# A minibinder for the V-type domain of rat CEACAM3

Look first at a tyrosine in a loop of our target, the Ig-like V-type domain of the rat cell adhesion molecule CEACAM3. It offers a binder both an aromatic ring and hydrogen-bonding groups, next to a largely hydrophobic face of strands.

Here is the target: QVSIESLPPQVVEGENVLLHVDNLPENLIAFVWYKGLTNMSLGVALYSLTYNVTVTGPVHSGRETLYSNGSLWIQNVTQKDTGFYTLRTISNHGEIVSNTSLHLHVYF

And here is the starting binder, 74 residues long: MSPSPVVYFEKDGILAKYLVLPNGIASVMARDPEKGLAKWDLVDVKESDKDTYEDLLERARKVALEYIEELKNQ

Backbone model:
């Protein structure tokens, strides 16, 4: 059961936030963060556990860092960062194991 | 310093990159910096248990070329 929480729980414009991930499944080959709920065109980044590398996606702004535990660090947030963020995990067999979302709200 | 497993190339002014995971899933992206267009997807490029890594890389590259053509037509 993948869970995501924002740290801090309430983030203000100009601050940094960690989308902290707990309970990543075992035997993953990769995980992917998206802005939104299901649209691959809004991909932020993919982490390959095989190679320990990050591949940035189309909407990566340069302010995001993806960690090997699945957590996403976002620097200097703005109102444009408000919205859903989805973490999708992929097994060694190529199946989507989990698809977990968090709504991030950036306060003024 | 380890070489990156991500393959980059450019064709017709459009940038592409792809990464083949060991299970045969490929991350494939193309980006047109002038138009601000991009396409990114995860594609299963494995066709047979006998596929080599080079077979998978070749197929991932072909998908990237398809994405380039799609962006050119937008």
């Amino acid at each position: 059961q993948v869970s995501i929480e924002s740290l801090p729980p309430q983030v203000v414009e100009g601050e940094n936030v960690l989308l902290h991930v707990d309970n990543l499944p075992e035997n993953l080959i990769a995980f992917v963060w998206y802005k939104g709920l299901t649209n691959m065109s809004l991909g932020v980044a993919l982490y390959s556990l095989t190679y320990n590398v990050t591949v940035t996606g189309p909407v990566h702004s340069g302010r995001e860092t993806l960690y090997s535990n699945g957590s996403l660090w976002i620097q200097n947030v703005t109102q444009k960062d408000t919205g859903f963020y989805t973490l999708r995990t992929i097994s060694n067999h190529g199946e989507i194991v989990s698809n977990t979302s968090l709504h991030l709200h950036v306060y003024f | 310093m380890s070489p990156s497993p991500v393959v980059y190339f450019e064709k017709d002014g459009i940038l592409a990159k792809y990464l083949v995971l060991p299970n045969g899933i490929a991350s494939v992206m193309a980006r047109d910096p002038e138009k601000g267009l991009a396409k990114w997807d995860l594609v299963d490029v494995k066709e047979s248990d006998k596929d080599t890594y080079e077979d998978l890389l070749e197929r991932a590259r072909k998908v990237a070329l398809e994405y380039i053509e799609e962006l050119k037509n937008q």

Every structure and outcome that follows is a computed prediction, and none comes from an experiment.

Our tyrosine is Y51. The binder's P5 and L19 lie against it, and the backbone of binder V20 makes a hydrogen bond to it. To one side, binder L21, P22 and N23 gather around target I29. To the other, binder K17 reaches target V55 and T56, while binder M29, A38 and W40 meet target P58.

All mutations are in the binder. Each mutant is built on, and compared with, the best design so far, which we call the parent.

1. With P5F and N23T, both in loops, predicted binding is weaker. In the parent, P5 rests on target Y51 and V53, and N23 on target I29. The mutant cannot be placed reliably on the target. Losing a rigid proline or adding a branched threonine could reshape either loop, but we cannot separate the two. We keep neither.

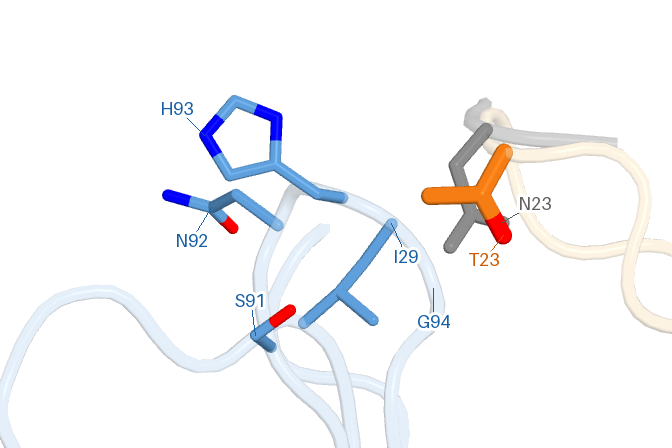
N23T beside target I29 and S91 through G94, with the old side chain gray, the new one orange and the target's residues blue. These views use one predicted model apiece and draw its polar contacts as dashes; the text counts only contacts that most of the models share.

2. N23D, on its own, scores below the parent and is dropped. Asparagine touches target I29, whereas the aspartate mutant has no dependable pose to inspect. The two side chains are nearly the same size, so the likely trouble is the negative charge or the loss of the amide's hydrogen-bond donor.

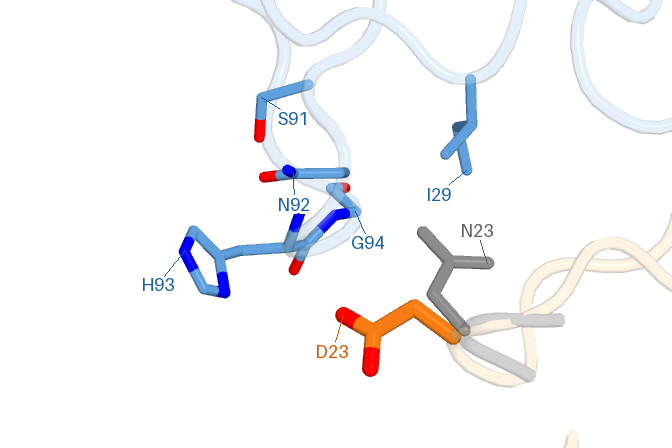
N23D with target I29 and the stretch from S91 to G94.

3. A38E, in the fourth strand, is predicted to diminish binding. Alanine and glutamate both contact target P58. Elsewhere, binder L21 gains target A30 and binder L42 gains target M40, while binder P22 leaves target I29. A carboxylate may be poorly accommodated against a nonpolar proline ring, despite those additions. A38 stays.

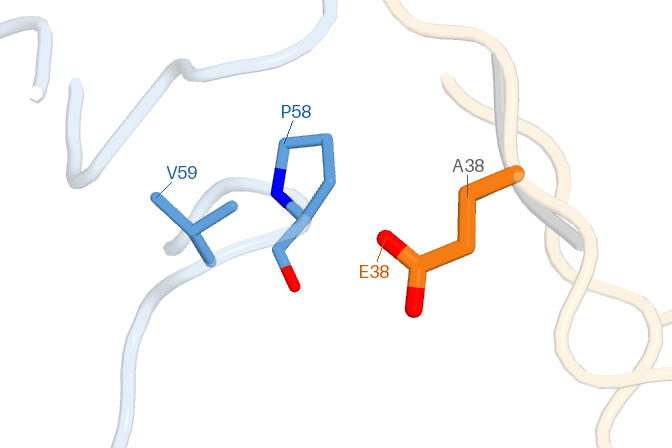
A38E next to target P58 and V59.

4. K17H, in the second strand, is predicted to boost binding. Lysine lies against target V55 and hydrogen-bonds to target T56, including its backbone. Histidine keeps only the V55 contact, so the contacts do not explain the gain. Perhaps a compact, mostly neutral ring costs less to bury than a flexible, charged chain. This mutant becomes the parent.

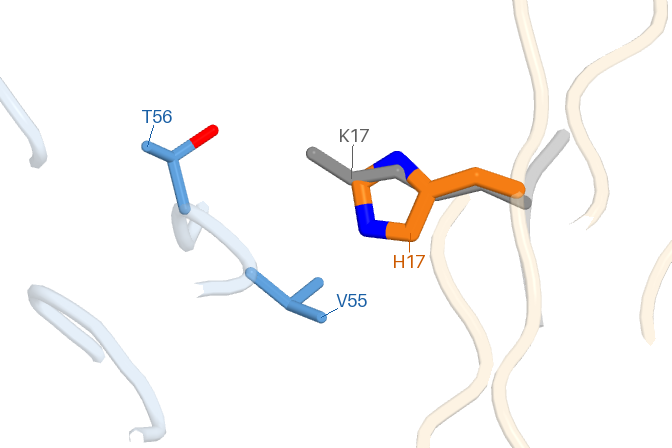
K17H alongside target V55 and T56.

5. Pair A38M with W40K in the fourth strand, and predicted binding is far weaker. The parent's A38 touches only target P58, but W40 spreads across target V32, G43, A45, L46, G57 and P58. No convincing complex emerges for the mutant. Lysine is a poor substitute for a broad ring on this nonpolar surface, which makes W40K the natural suspect, although A38M may contribute. Both are discarded.

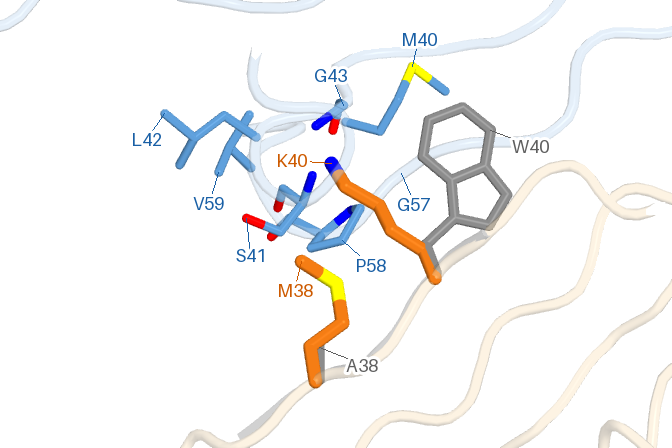
W40K and A38M, laid onto the earlier design's pose, near target M40 through G43 and G57 through V59.

6. The combination of H17K, E34K and R61K scores below the parent. Lysine 17 recovers its hydrogen bonds to target T56, and binder P22 picks up target Y51. Binder positions 34, in a loop, and 61, in the helix, make no lasting target contact before or after. The result fits a preference for histidine at 17, though the other mutations could matter too. The parent stands.

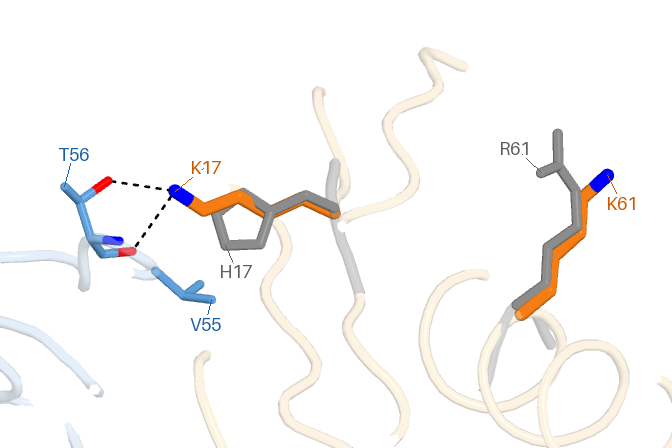
H17K and R61K, with target V55 and T56 drawn.

7. V6I leaves predicted binding about the same. Valine in this loop only grazes target V53 and V55. Isoleucine, one carbon larger, settles against both, and binder W40 adds a contact with target M40. The hydrophobic match looks sensible, but closer packing brings no clear benefit here, and the parent retains valine.

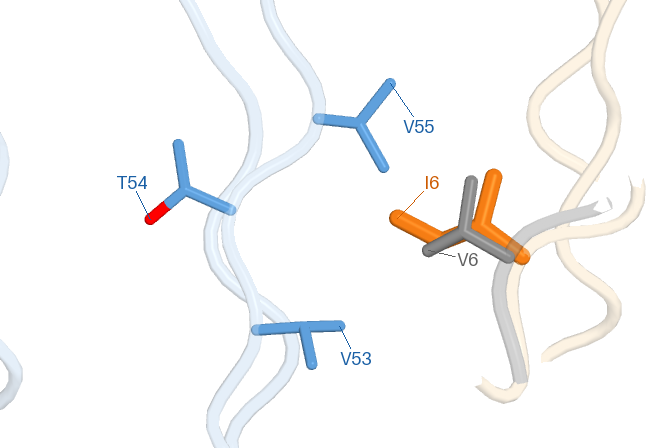
V6I facing target V53, T54 and V55.

8. L19M and R31F, in the second and third strands, are predicted to diminish binding sharply. Methionine keeps leucine's contact with target Y51 but trades target V55 for S48. Phenylalanine leans on target P58, which arginine only skims. Binder N23, I25 and A38 gain contacts with target N92, G94 and S41, respectively, while binder P5, N23 and M29 lose target V53, I29 and G57. Such scattered changes suggest that the whole binder shifts to a poorer fit. Neither mutation is kept.

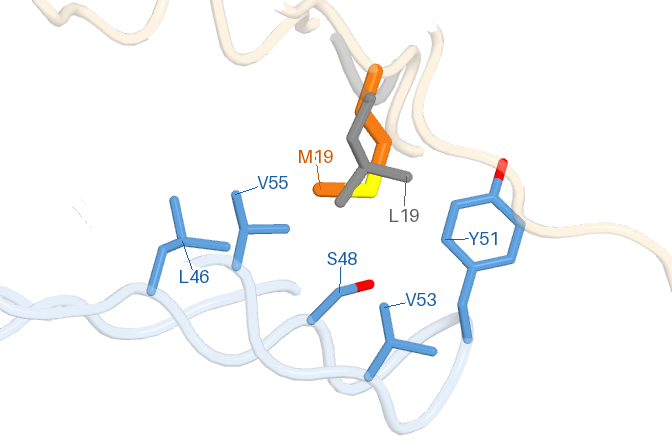
L19M among target L46, S48, Y51, V53 and V55.

9. A mutant carrying H17K, S27Y and L57K scores far below the parent and is set aside. In the parent, H17 touches target V55, S27 in the third strand brushes target L46 and V55, and helical L57 has no steady target partner. The mutant's placement is uncertain. Tyrosine may crowd the interface, or losing leucine may unsettle the binder's fold.

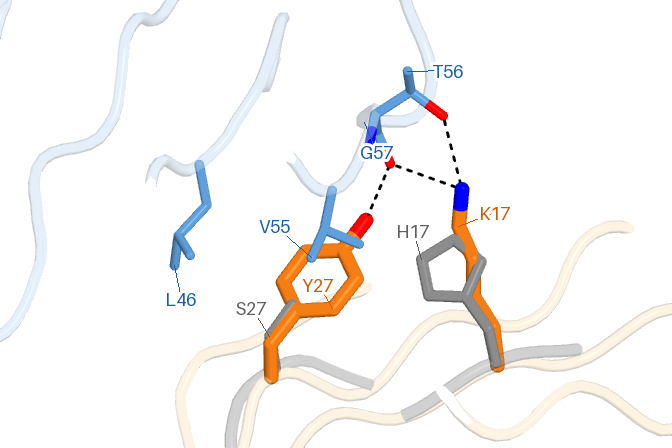
S27Y and H17K near target L46, V55, T56 and G57.

10. With V6W, V20Y and Y53W, predicted binding is much weaker. The parent's V6 lies at the edge of target V53 and V55, V20 bonds through its backbone to target Y51, and helical Y53 just reaches that same tyrosine. We have no trustworthy pose for the mutant, but three enlarged side chains may be more than this region can hold. None goes forward.

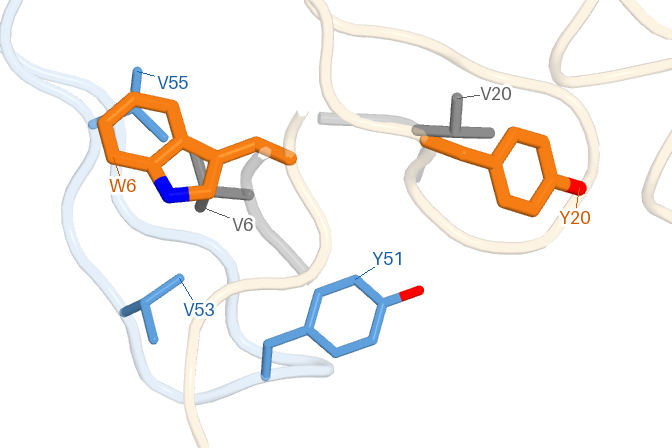
V6W and V20Y around target Y51, V53 and V55.

11. P5W, N23L and Y53M together also score far below the parent. They alter binder residues that sit beside target Y51, V53 and I29, and the new contacts cannot be read with any assurance. As in the first mutant, an aromatic ring replaces P5 and the amide at 23 disappears. The loops may favor their original residues, though no single cause is isolated. The parent is unchanged.

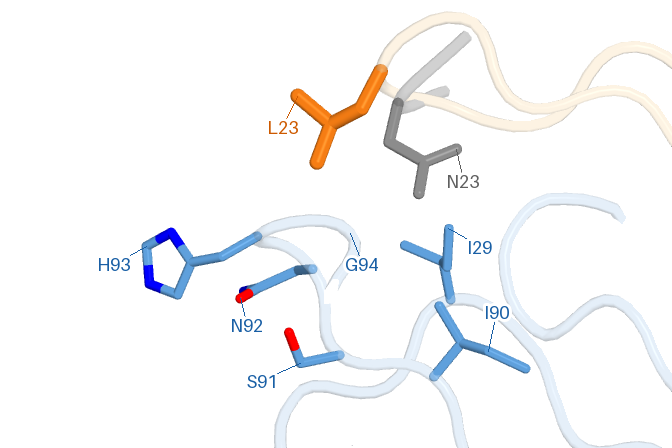
N23L with target I29 and I90 through G94.

12. With V6I, L21N and L56K, predicted binding is stronger. Isoleucine again closes up to target V53 and V55. Asparagine 21, in the second strand, preserves leucine's contact with target I29 and adds a hydrogen bond to target T50. Helix position 56 has no steady target contact in either form. Binder N23 exchanges target I29 for a hydrogen bond to the backbone of target N92, binder I25 and W40 gain target I29 and M40, respectively, and binder P22 loses target T50. It is tempting to credit the new hydrogen bonds, but the mutations arrive together. All three enter the parent.

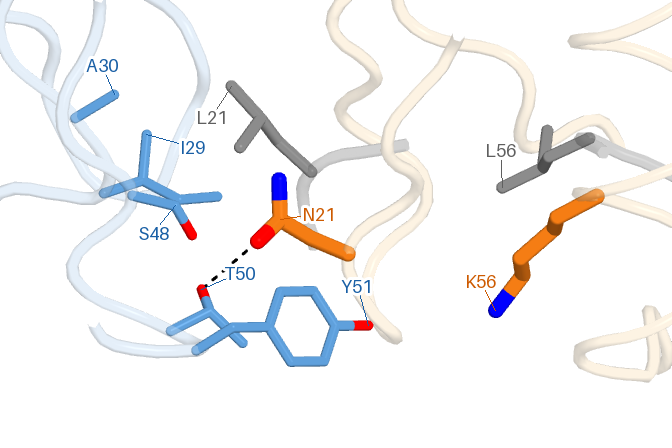
L21N and L56K, with target I29, A30, S48, T50 and Y51 drawn.

13. S27A is predicted to diminish binding. Serine and alanine alike make only glancing contact with target L46 and V55, so the differences appear elsewhere. Binder N21 moves its hydrogen bond from target T50 to S48, which binder L19 now touches. Binder H17 swaps target V55 for the backbone of T56, and binder I25 loses target I29. Removing the hydroxyl may reseat the sheet in a way that suits this parent poorly. We do not adopt this mutant.

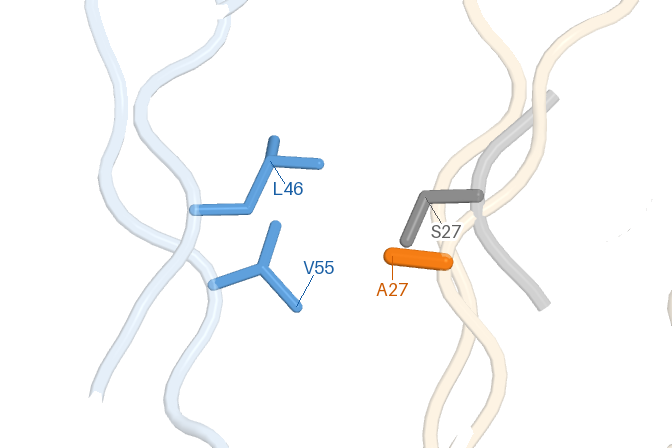
S27A opposite target L46 and V55.

14. Combine H17V, I25L and L42V, and predicted binding is far weaker. In the parent, these strand residues cover a wide area: H17 meets target V55, I25 meets target I29 and G94, and L42 meets target L46 and I90. The mutant finds no well-defined position. All the replacements are hydrophobic, which suggests that shape and reach also count at one or more of these sites. All are rejected.

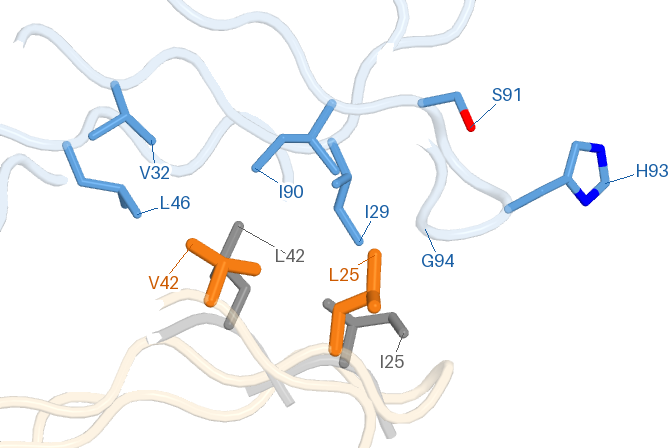
I25L and L42V near target I29, V32, L46, I90 and G94.

15. N21L with S27A scores above the parent, and both are kept. Leucine gives up the hydrogen bond to target T50 but stays against target I29, while alanine, like serine, hardly reaches target L46 and V55. Binder P22 gains target I29 and T50, and binder H17 moves from target V55 to the backbone of T56. Binder N23 loses its bond to target N92, and binder I25 leaves target I29. Now compare mutant 13, which differs only at position 21. With alanine at 27, leucine is favored over asparagine, perhaps because nonpolar packing tolerates a small shift better than a directional hydrogen bond does.

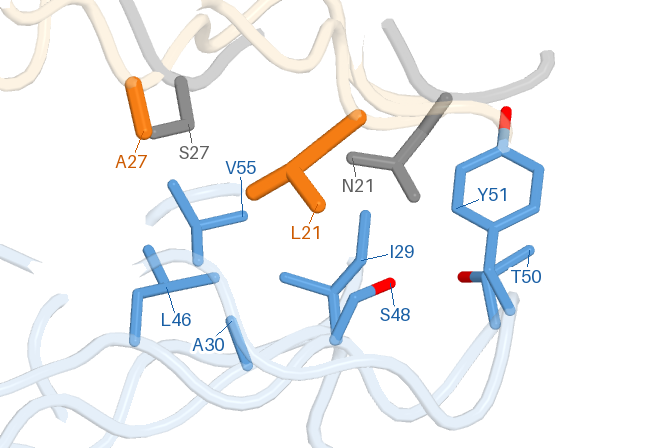
N21L and S27A with target I29, L46, T50, Y51 and V55.

16. P22R is predicted to diminish binding greatly. Proline in this loop nestles against target I29 and T50, whereas arginine scarcely engages either. The ring probably supplies both a compact contact surface and a constrained turn, and a long, charged side chain offers neither. P22 remains.

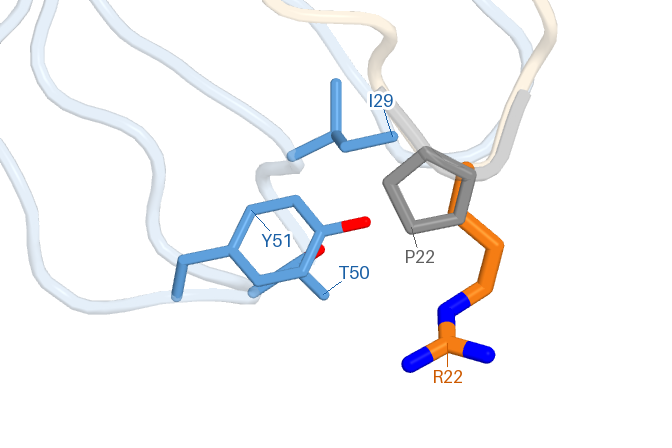
P22R beside target I29, T50 and Y51.

The best design overall is mutant 15. It differs from the start by V6I, K17H, S27A and L56K, its predicted binding is far stronger, and its interface is modelled with confidence.

Here is its sequence: MSPSPIVYFEKDGILAHYLVLPNGIAAVMARDPEKGLAKWDLVDVKESDKDTYEDKLERARKVALEYIEELKNQ

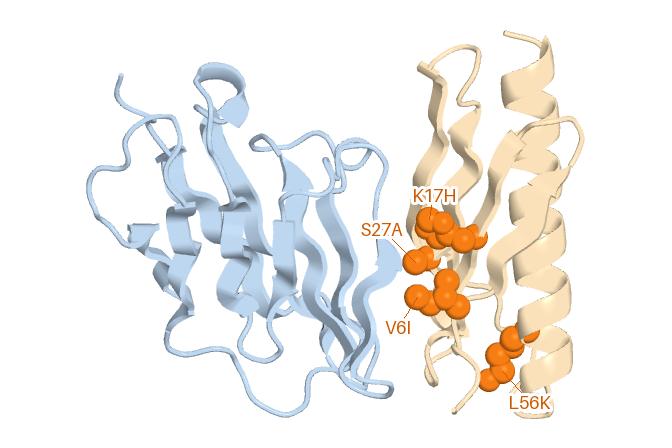
The whole final complex, with the target pale blue, the binder pale orange and the side chains that differ from the start as orange spheres.

So what does this target want? The predictions favor a mostly nonpolar surface with closely fitted side chains. Around target Y51, V53 and V55, that means the binder's P5, L19 and a modest branched residue at 6, with a backbone hydrogen bond from V20. At target I29, it means binder L21, P22 and N23, where single mutations support both the proline and the neutral amide. Across target V32, Y34, G43, G57 and P58, it appears to mean the broad ring of binder W40, flanked by hydrophobic M29 and L42. Histidine is favored over lysine at binder position 17, and alanine at 27 does well alongside leucine at 21.

The predictions argue against negative charge at binder positions 23 and 38, and strongly against arginine at 22. Less directly, since those mutations come in groups, they discourage replacing W40 or adding bulky rings at 5, 6, 20, 27 and 31. Extra contacts alone do not ensure stronger predicted binding, so judge each side chain together with its neighbors.